The nanobody covered a surface formed by the target's N-terminal stretch and neighbouring strands and loops, where hydrophobic side chains lay among charged ones. The target was a sugar 3,4-ketoisomerase QdtA cupin domain-containing protein from a Nitrosopumilaceae archaeon. All structures and binding outcomes here came from computation, not experiment.

Target sequence: MKPPRVEDLPRRIDLERHVTRSTGDRAPNGHLTVVWRDWDEILDHPPRMVYLTSVDKGGRKGPHLHLRRNSYFLCTGGAVVFVIRTGGGYQEIKLSESDAAMVYVPRNFASAHVNISDGPSQVLALADLAWRPDDNEMENVEFDGYDWGKWAAGAG

Starting nanobody: QVQLVETGGGLVQAGGSLRLSCAASGNISSIYIMGWFRQAPGKQRELVAAIILDDNIYYADSVKGRFTISRDNTKGSVYLQMNSLKPEDTAVYYCAAFFRLGYFRFRGYWGRGTQVTVSS

A model of the two together, with the target as the first chain:
């Protein structure tokens, strides 16, 4: 197995965000957050799958290990914590719907995310490999000894 | 621009320990990742350990539990404590610093390397 490049390390990626304005009076009316565009050089090729996934209050997705897929996650509703298994233990990266940021989870790094908000959570994902039935590309794994219960006390 | 100087390499018997140090100078406040790489003769250079901004840490599987990376952000120094050394750890060890280019790419600056030799 090849060792990862520095570009292949899991991490938070802060995103470009701009104030938007009304065409008439130029008053601020929202924001534009850039998730991806073709010149950001975020992959060696464009995303091949984009999806939304939700987690009910108190719930968790994963842990999953992707053998070939790289994934980029943005919180679009509520708040979550991503828990990523690395050689140094577990990295914990919080995102909320108000953050202009993604979490990058490269292939071969098992990860989960936990809803830490007081209602449902939603995550937008970009992936460079589409899911297919019978692909055997993803494995369910366990984070032995990890205390999932610490997130049950509420938003951290 | 940064300049990186490694120290602490040498010859050690299997089972022993070494502590590598990397002093950084120049534009150290903008460094996003600092890490240690190694290259054994006839092999490709490989990432050993890295510290990412916000203190996220990576270790290669081959060194997990034996090596510890740490840093002093005020001095721009990074350290690699290497315990339980094996002959397979013999390599030139390089310190590297990486600056962001956009969302996903980096520009790297490299030290000259320090030799670590682990005798059986």
């Amino acid at each position: 197995m090849k060792p990862p490049r520095v570009e292949d390390l899991p991490r938070r990626i802060d995103l470009e965000r701009h104030v938007t304005r009304s065409t008439g009076d130029r008053a601020p009316n929202g924001h534009l957050t850039v998730v991806w565009r073709d010149w950001d050089e975020i992959l060696d090729h464009p995303p091949r799958m984009v999806y939304l996934t939700s987690v009910d209050k108190g719930g968790r997705k994963g842990p999953h290990l992707h053998l070939r897929r790289n994934s980029y996650f943005l919180c679009t509703g509520g708040a979550v914590v991503f828990v990523i298994r690395t050689g140094g233990g577990y990295q914990e990266i919080k995102l909320s719907e108000s953050d202009a940021a993604m979490v990058y989870v490269p292939r071969n790094f098992a990860s989960a995310h936990v809803n830490i908000s007081d209602g449902p959570s939603q995550v937008l994902a970009l992936a460079d490999l589409a899911w297919r039935p019978d692909d055997n590309e993803m494995e369910n794994v366990e984070f032995d000894g990890y205390d999932w219960g610490k997130w049950a006390a509420g938003a951290g | 621009q940064v300049q990186l100087v490694e120290t602490g390499g040498g010859l050690v018997q299997a089972g022993g320990s070494l502590r590598l140090s990397c002093a950084a100078s120049g534009n150290i406040s903008s460094i996003y990742i600092m890490g240690w790489f190694r290259q054994a003769p006839g092999k490709q250079r490989e990432l050993v350990a890295a510290i990412i901004l916000d203190d996220n840490i990576y270790y290669a599987d081959s060194v997990k539990g034996r090596f510890t990376i740490s840093r002093d952000n005020t001095k721009g120094s990074v350290y690699l404590q290497m315990n339980s050394l094996k002959p397979e750890d013999t390599a030139v060890y390089y310190c590297a610093a990486f600056f962001r280019l956009g969302y996903f790419r980096f520009r790297g600056y490299w030290g000259r390397g320090t030799q670590v030799t682990v005798s059986s």

Numbering runs sequentially along each chain, without an antibody scheme. Each step made its swaps in the reference, the best design up to that point.

## Step 1: Position 103

Y103→L, in CDR3, scored below the starting design. The tyrosine had rested against target I13, L15, D40 and I42 and hydrogen-bonded to the backbone of E16 and V34. Leucine kept I13 and I42 and made a backbone hydrogen bond to target R11, which apparently did not repay the lost contacts. Binder F104 also let go of I13.

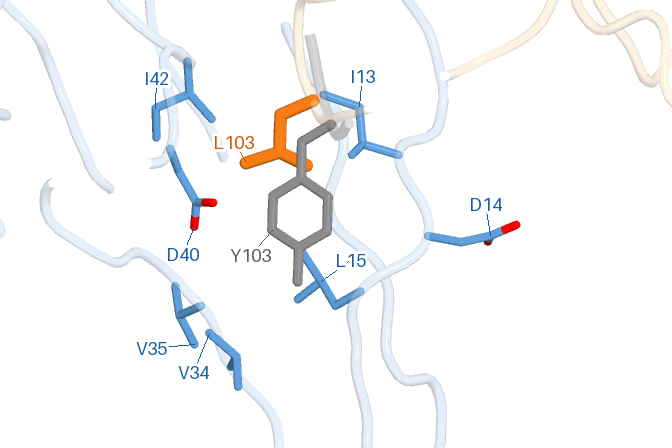
Y103→L near target I13, L15, D40 and I42, with the old side chain gray, the new one orange and target residues blue. Throughout, dashed lines are the polar contacts of just the one model drawn; the discussion ignores those that don't recur across predictions.

## Step 2: Positions 52 and 53

With I52→Y and L53→D in CDR2, the modelled interaction became much stronger, and this design became the reference. Isoleucine had touched target L9 and R11; tyrosine kept L9 and hydrogen-bonded to the backbone of P10, as a ring bearing a hydroxyl can. Position 53 had no stable contact before or after. Elsewhere, binder Y32 settled against target R11, and binder Y59 made a main-chain hydrogen bond with target T86. Tyrosine offered the more visible explanation, but neither swap was tested alone.

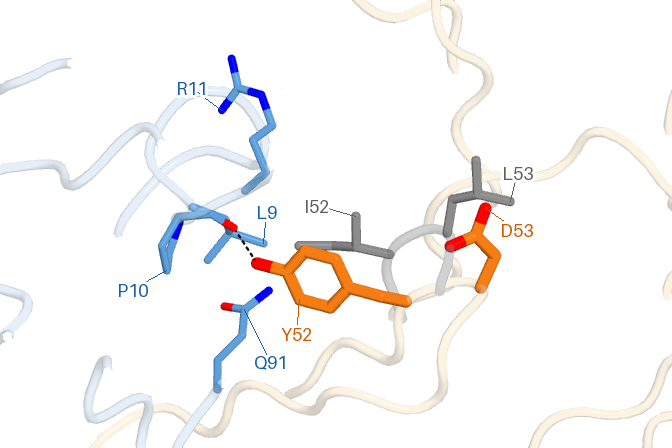
I52→Y and L53→D, with target L9, P10, R11 and Q91.

## Step 3: Positions 56 and 104

N56→Y with F104→M scored far below the reference. Asparagine had touched target Q91; tyrosine added Y90 and a hydrogen bond to T86. Methionine kept phenylalanine's partners, target I13, D40 and I42, and added L15. However, the binder shifted, its Y58 leaving target P4 and L9 and its I57 losing a backbone hydrogen bond to T86. Local gains seemed to cost established contacts.

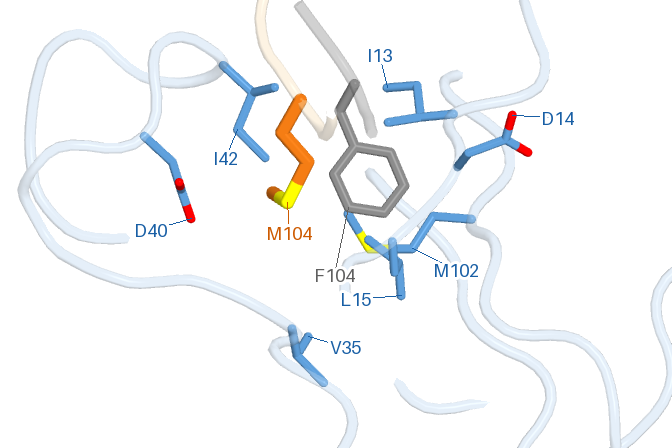
F104→M near target I13, L15, D40 and I42, with the old binder laid onto the new pose.

## Step 4: Position 104

F104→V weakened the modelled interaction. Valine still met target I13, D40 and I42 and added a main-chain hydrogen bond with D14. But the nanobody moved, and its I33, E46 and Y58 lost target V6, P3 and P4, respectively. The ring may have helped seat the whole binder.

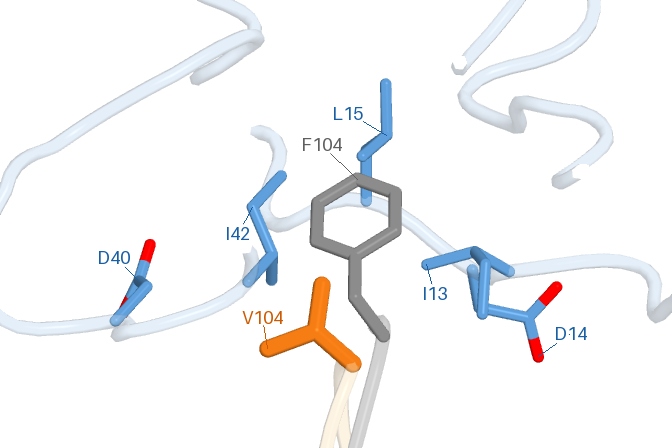
F104→V near target I13, D14, D40 and I42, with the old binder superposed on the new pose.

## Step 5: Position 106

After F106→N in CDR3, the design scored far below the reference. Phenylalanine had lain against target V6, E7 and R11, whose side chains all offer nonpolar carbon to a ring. A small amide probably could not cover that surface, though the variant had no reliable placement to inspect.

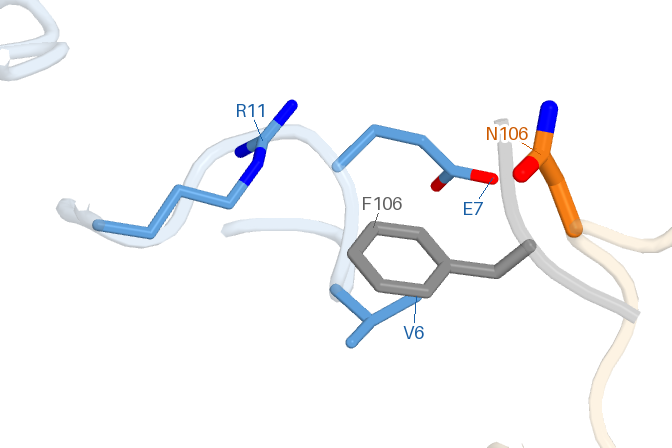
F106→N near target V6, E7 and R11, with the variant laid onto the earlier pose.

## Step 6: Positions 32 and 56

Y32→A in CDR1 and N56→R together made the modelled interaction much weaker, and the complex could not be predicted with confidence. Alanine removed the ring that had leaned on target R11, while arginine put a long, charged side chain where asparagine had touched target Q91. Either could have been responsible.

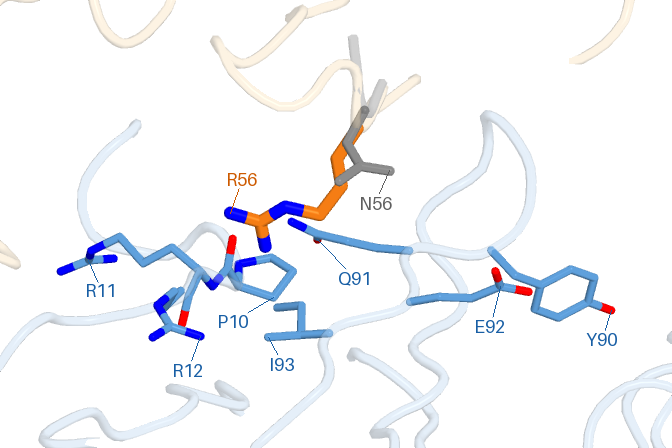
N56→R near target R11, R12, Q91 and E92, with the variant placed on the earlier pose.

## Step 7: Positions 57 and 103

The pair I57→N and Y103→F scored well below the reference, by a large margin. Position 57 kept its backbone hydrogen bond to target T86. Phenylalanine touched target D14, L15 and E16 as tyrosine had, but lacked its hydrogen bond to the E16 backbone. So small a change in contacts did not readily explain the drop.

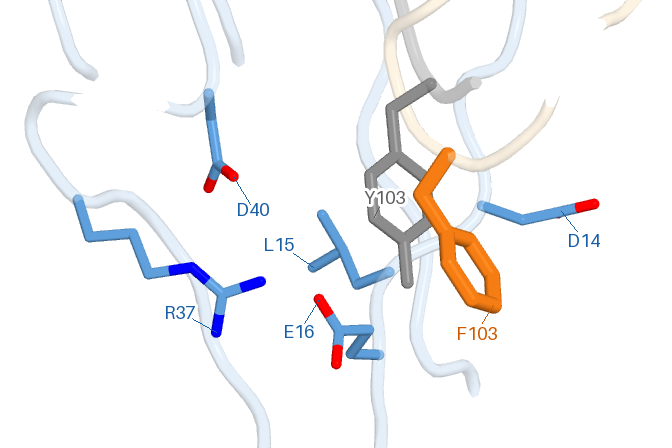
Y103→F beside target D14, L15 and E16.

## Step 8: Positions 103 and 106

Combining Y103→F with F106→G greatly weakened the modelled interaction and left the binder's position uncertain. Phenylalanine again lacked the hydroxyl for bonding to target E16, and glycine left no side chain to cover target V6, E7 and R11. This echoed step 5, although the two swaps could not be separated.

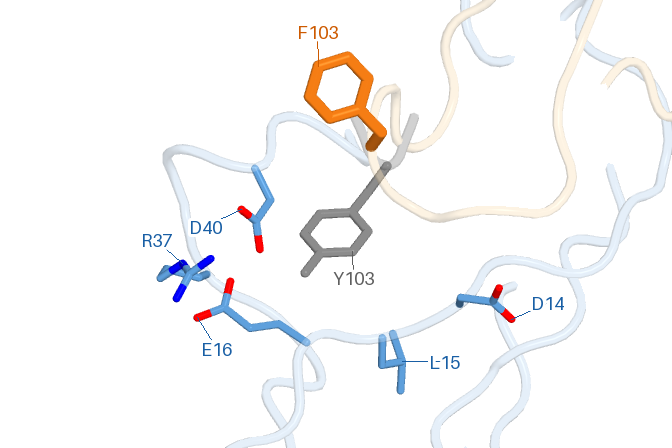
Y103→F with target D14, L15, E16, R37 and D40.

## Step 9: Position 59

Y59→L scored above the reference and was carried forward. Both residues made a main-chain hydrogen bond with target T86 and lay against G87 and G88. A backbone bond needs no particular side chain, so the ring appeared dispensable, but the unchanged contacts did not explain the gain.

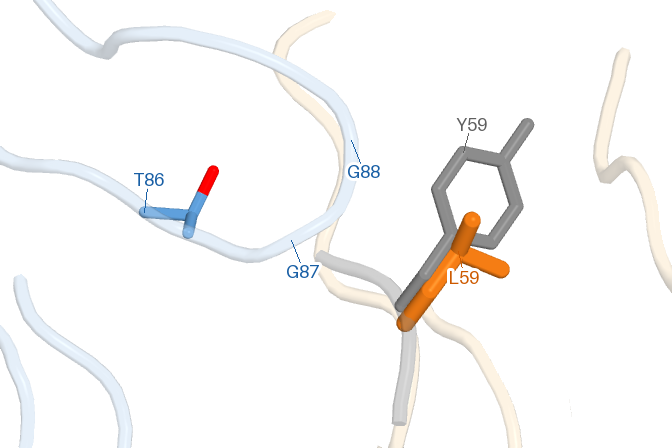
Y59→L beside target T86, G87 and G88.

## Step 10: Position 104

With F104→H, the modelled interaction became much weaker. Histidine hydrogen-bonded to the backbone of target D40 and kept I42, but lost I13. The binder slid, giving up the same contacts with target P3, P4 and V6 as in step 4. A smaller, polar ring seemed a poor substitute between the target's isoleucines.

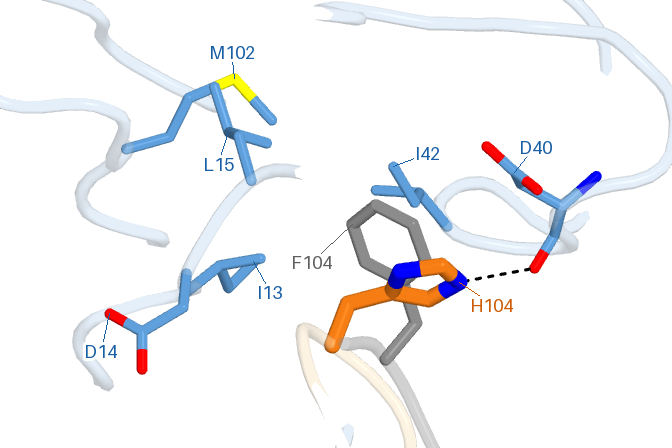
F104→H near target I13, D40 and I42.

## Step 11: Position 103

Y103→D scored far below the reference, and no dependable pose emerged. Tyrosine had lain along target D14, L15 and E16. Aspartate offered little nonpolar surface, and its negative charge was plausibly repelled by those acidic neighbours.

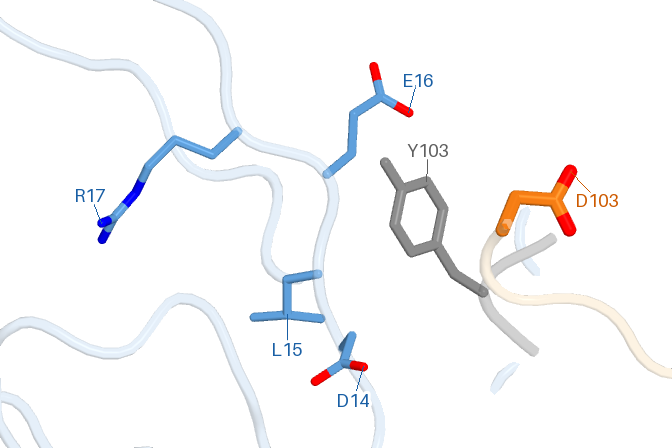
Y103→D near target D14, L15 and E16, with the variant laid onto the earlier pose.

## Step 12: Position 32

On its own, Y32→T sharply weakened the modelled interaction, leaving the docking uncertain. Tyrosine had rested on target R11, and aromatic rings pair well with arginine. Threonine, like alanine in step 6, was probably too small to take its place.

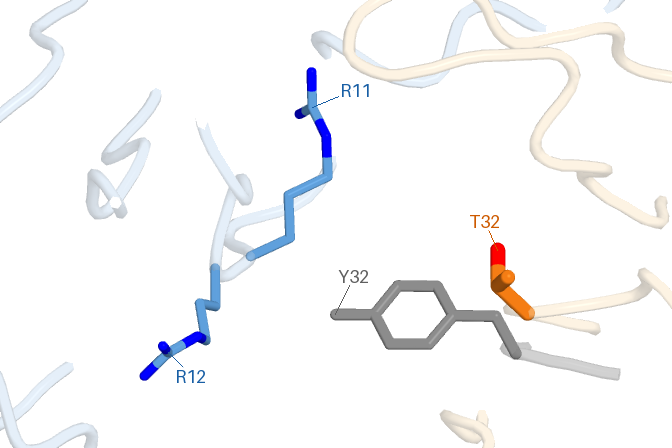
Y32→T beside target R11 and R12.

## Step 13: Position 56

N56→Y alone scored far below the reference. Beyond asparagine's contact with target Q91, tyrosine reached Y90 and hydrogen-bonded to T86 and the G89 backbone. Yet the binder shifted: its L59 lost the main-chain bond with T86, and its Y58 left target L9. As in step 3, the added bulk seemed to displace CDR2.

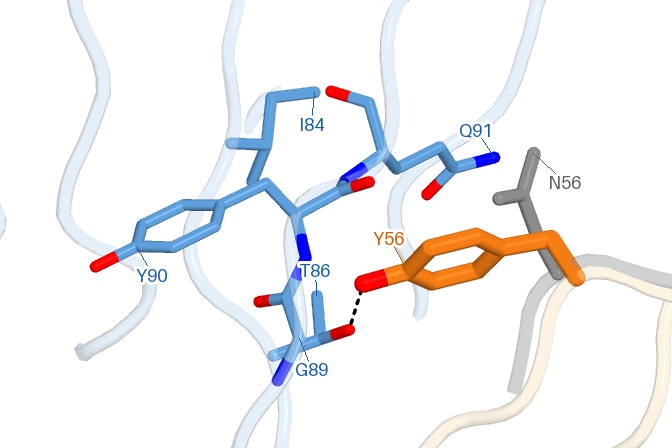
N56→Y among target T86, G89, Y90 and Q91.

## Step 14: Position 103

Y103→I strengthened the modelled interaction and joined the reference. Whereas tyrosine had lain along target D14, L15 and E16, isoleucine turned to I13, D40 and I42, where it could meet other aliphatic side chains. Leucine had also reached I13 and I42 in step 1 but scored below its own reference. Branching or the different CDR2 may have mattered; hydrophobicity alone could not account for it.

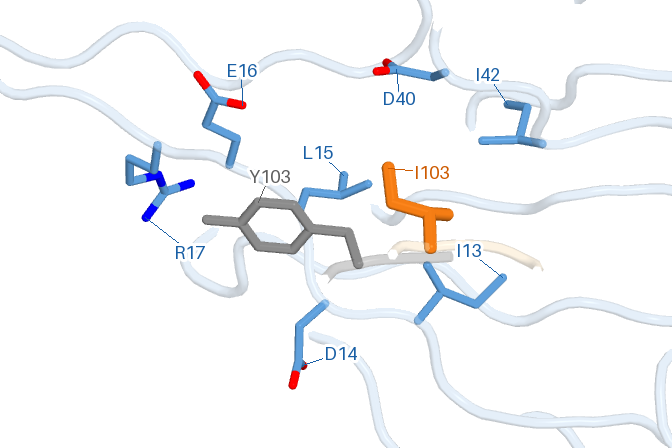
Y103→I near target I13, L15, E16, D40 and I42.

## Step 15: Position 104

F104→M, this time alone, scored far below the reference. Phenylalanine had by now been touching target E7, E41, I42 and Y104, with a backbone hydrogen bond to R11. Methionine instead met L15, E16, D40 and I42. The binder moved off target P3 and P4 and lost the main-chain bond from its L59 to T86, again suggesting that the ring held the pose.

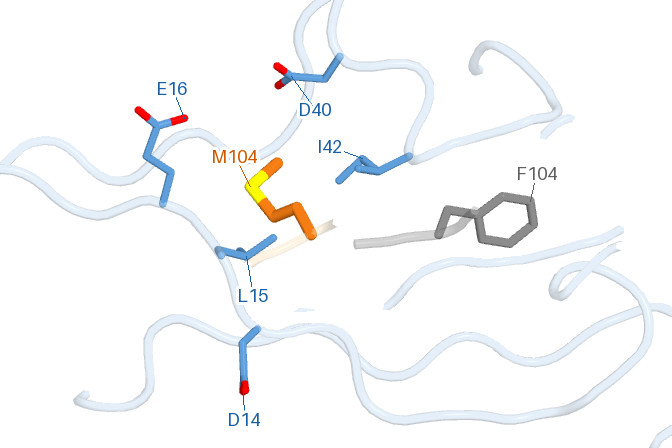
F104→M near target L15, E16, D40 and I42, with the old binder laid onto the new pose.

## The resulting design

The best design carried I52→Y, L53→D, Y59→L and Y103→I. It scored far above the start, with a confidently predicted interface.

Final nanobody: QVQLVETGGGLVQAGGSLRLSCAASGNISSIYIMGWFRQAPGKQRELVAAIYDDDNIYLADSVKGRFTISRDNTKGSVYLQMNSLKPEDTAVYYCAAFFRLGIFRFRGYWGRGTQVTVSS

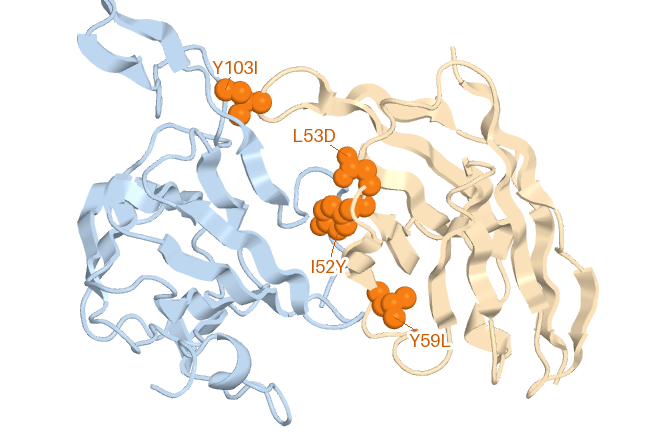
The final complex, with the target pale blue, the binder pale orange and side chains differing from the start as orange spheres.

## What this target wants

The predictions favored aromatic side chains along the target's N-terminal stretch: binder Y32 on R11, F106 on V6, E7 and R11, and F104 between E7 and I42. They also favored isoleucine at binder 103, against target I13 and I42. In CDR2, they favored Y52 bonding to the target P10 backbone, tested only together with D53, along with a compact N56 and leucine at 59. The best pose kept main-chain bonds from binder 57 and 59 to target T86, and binder Y58 on target P4, L9 and F109.

The predictions disfavored small residues at binder 32 and 106, negative charge at 103, bulk at 56 and every replacement tried for F104. Added local contacts did not help when the nanobody shifted away from those it already held.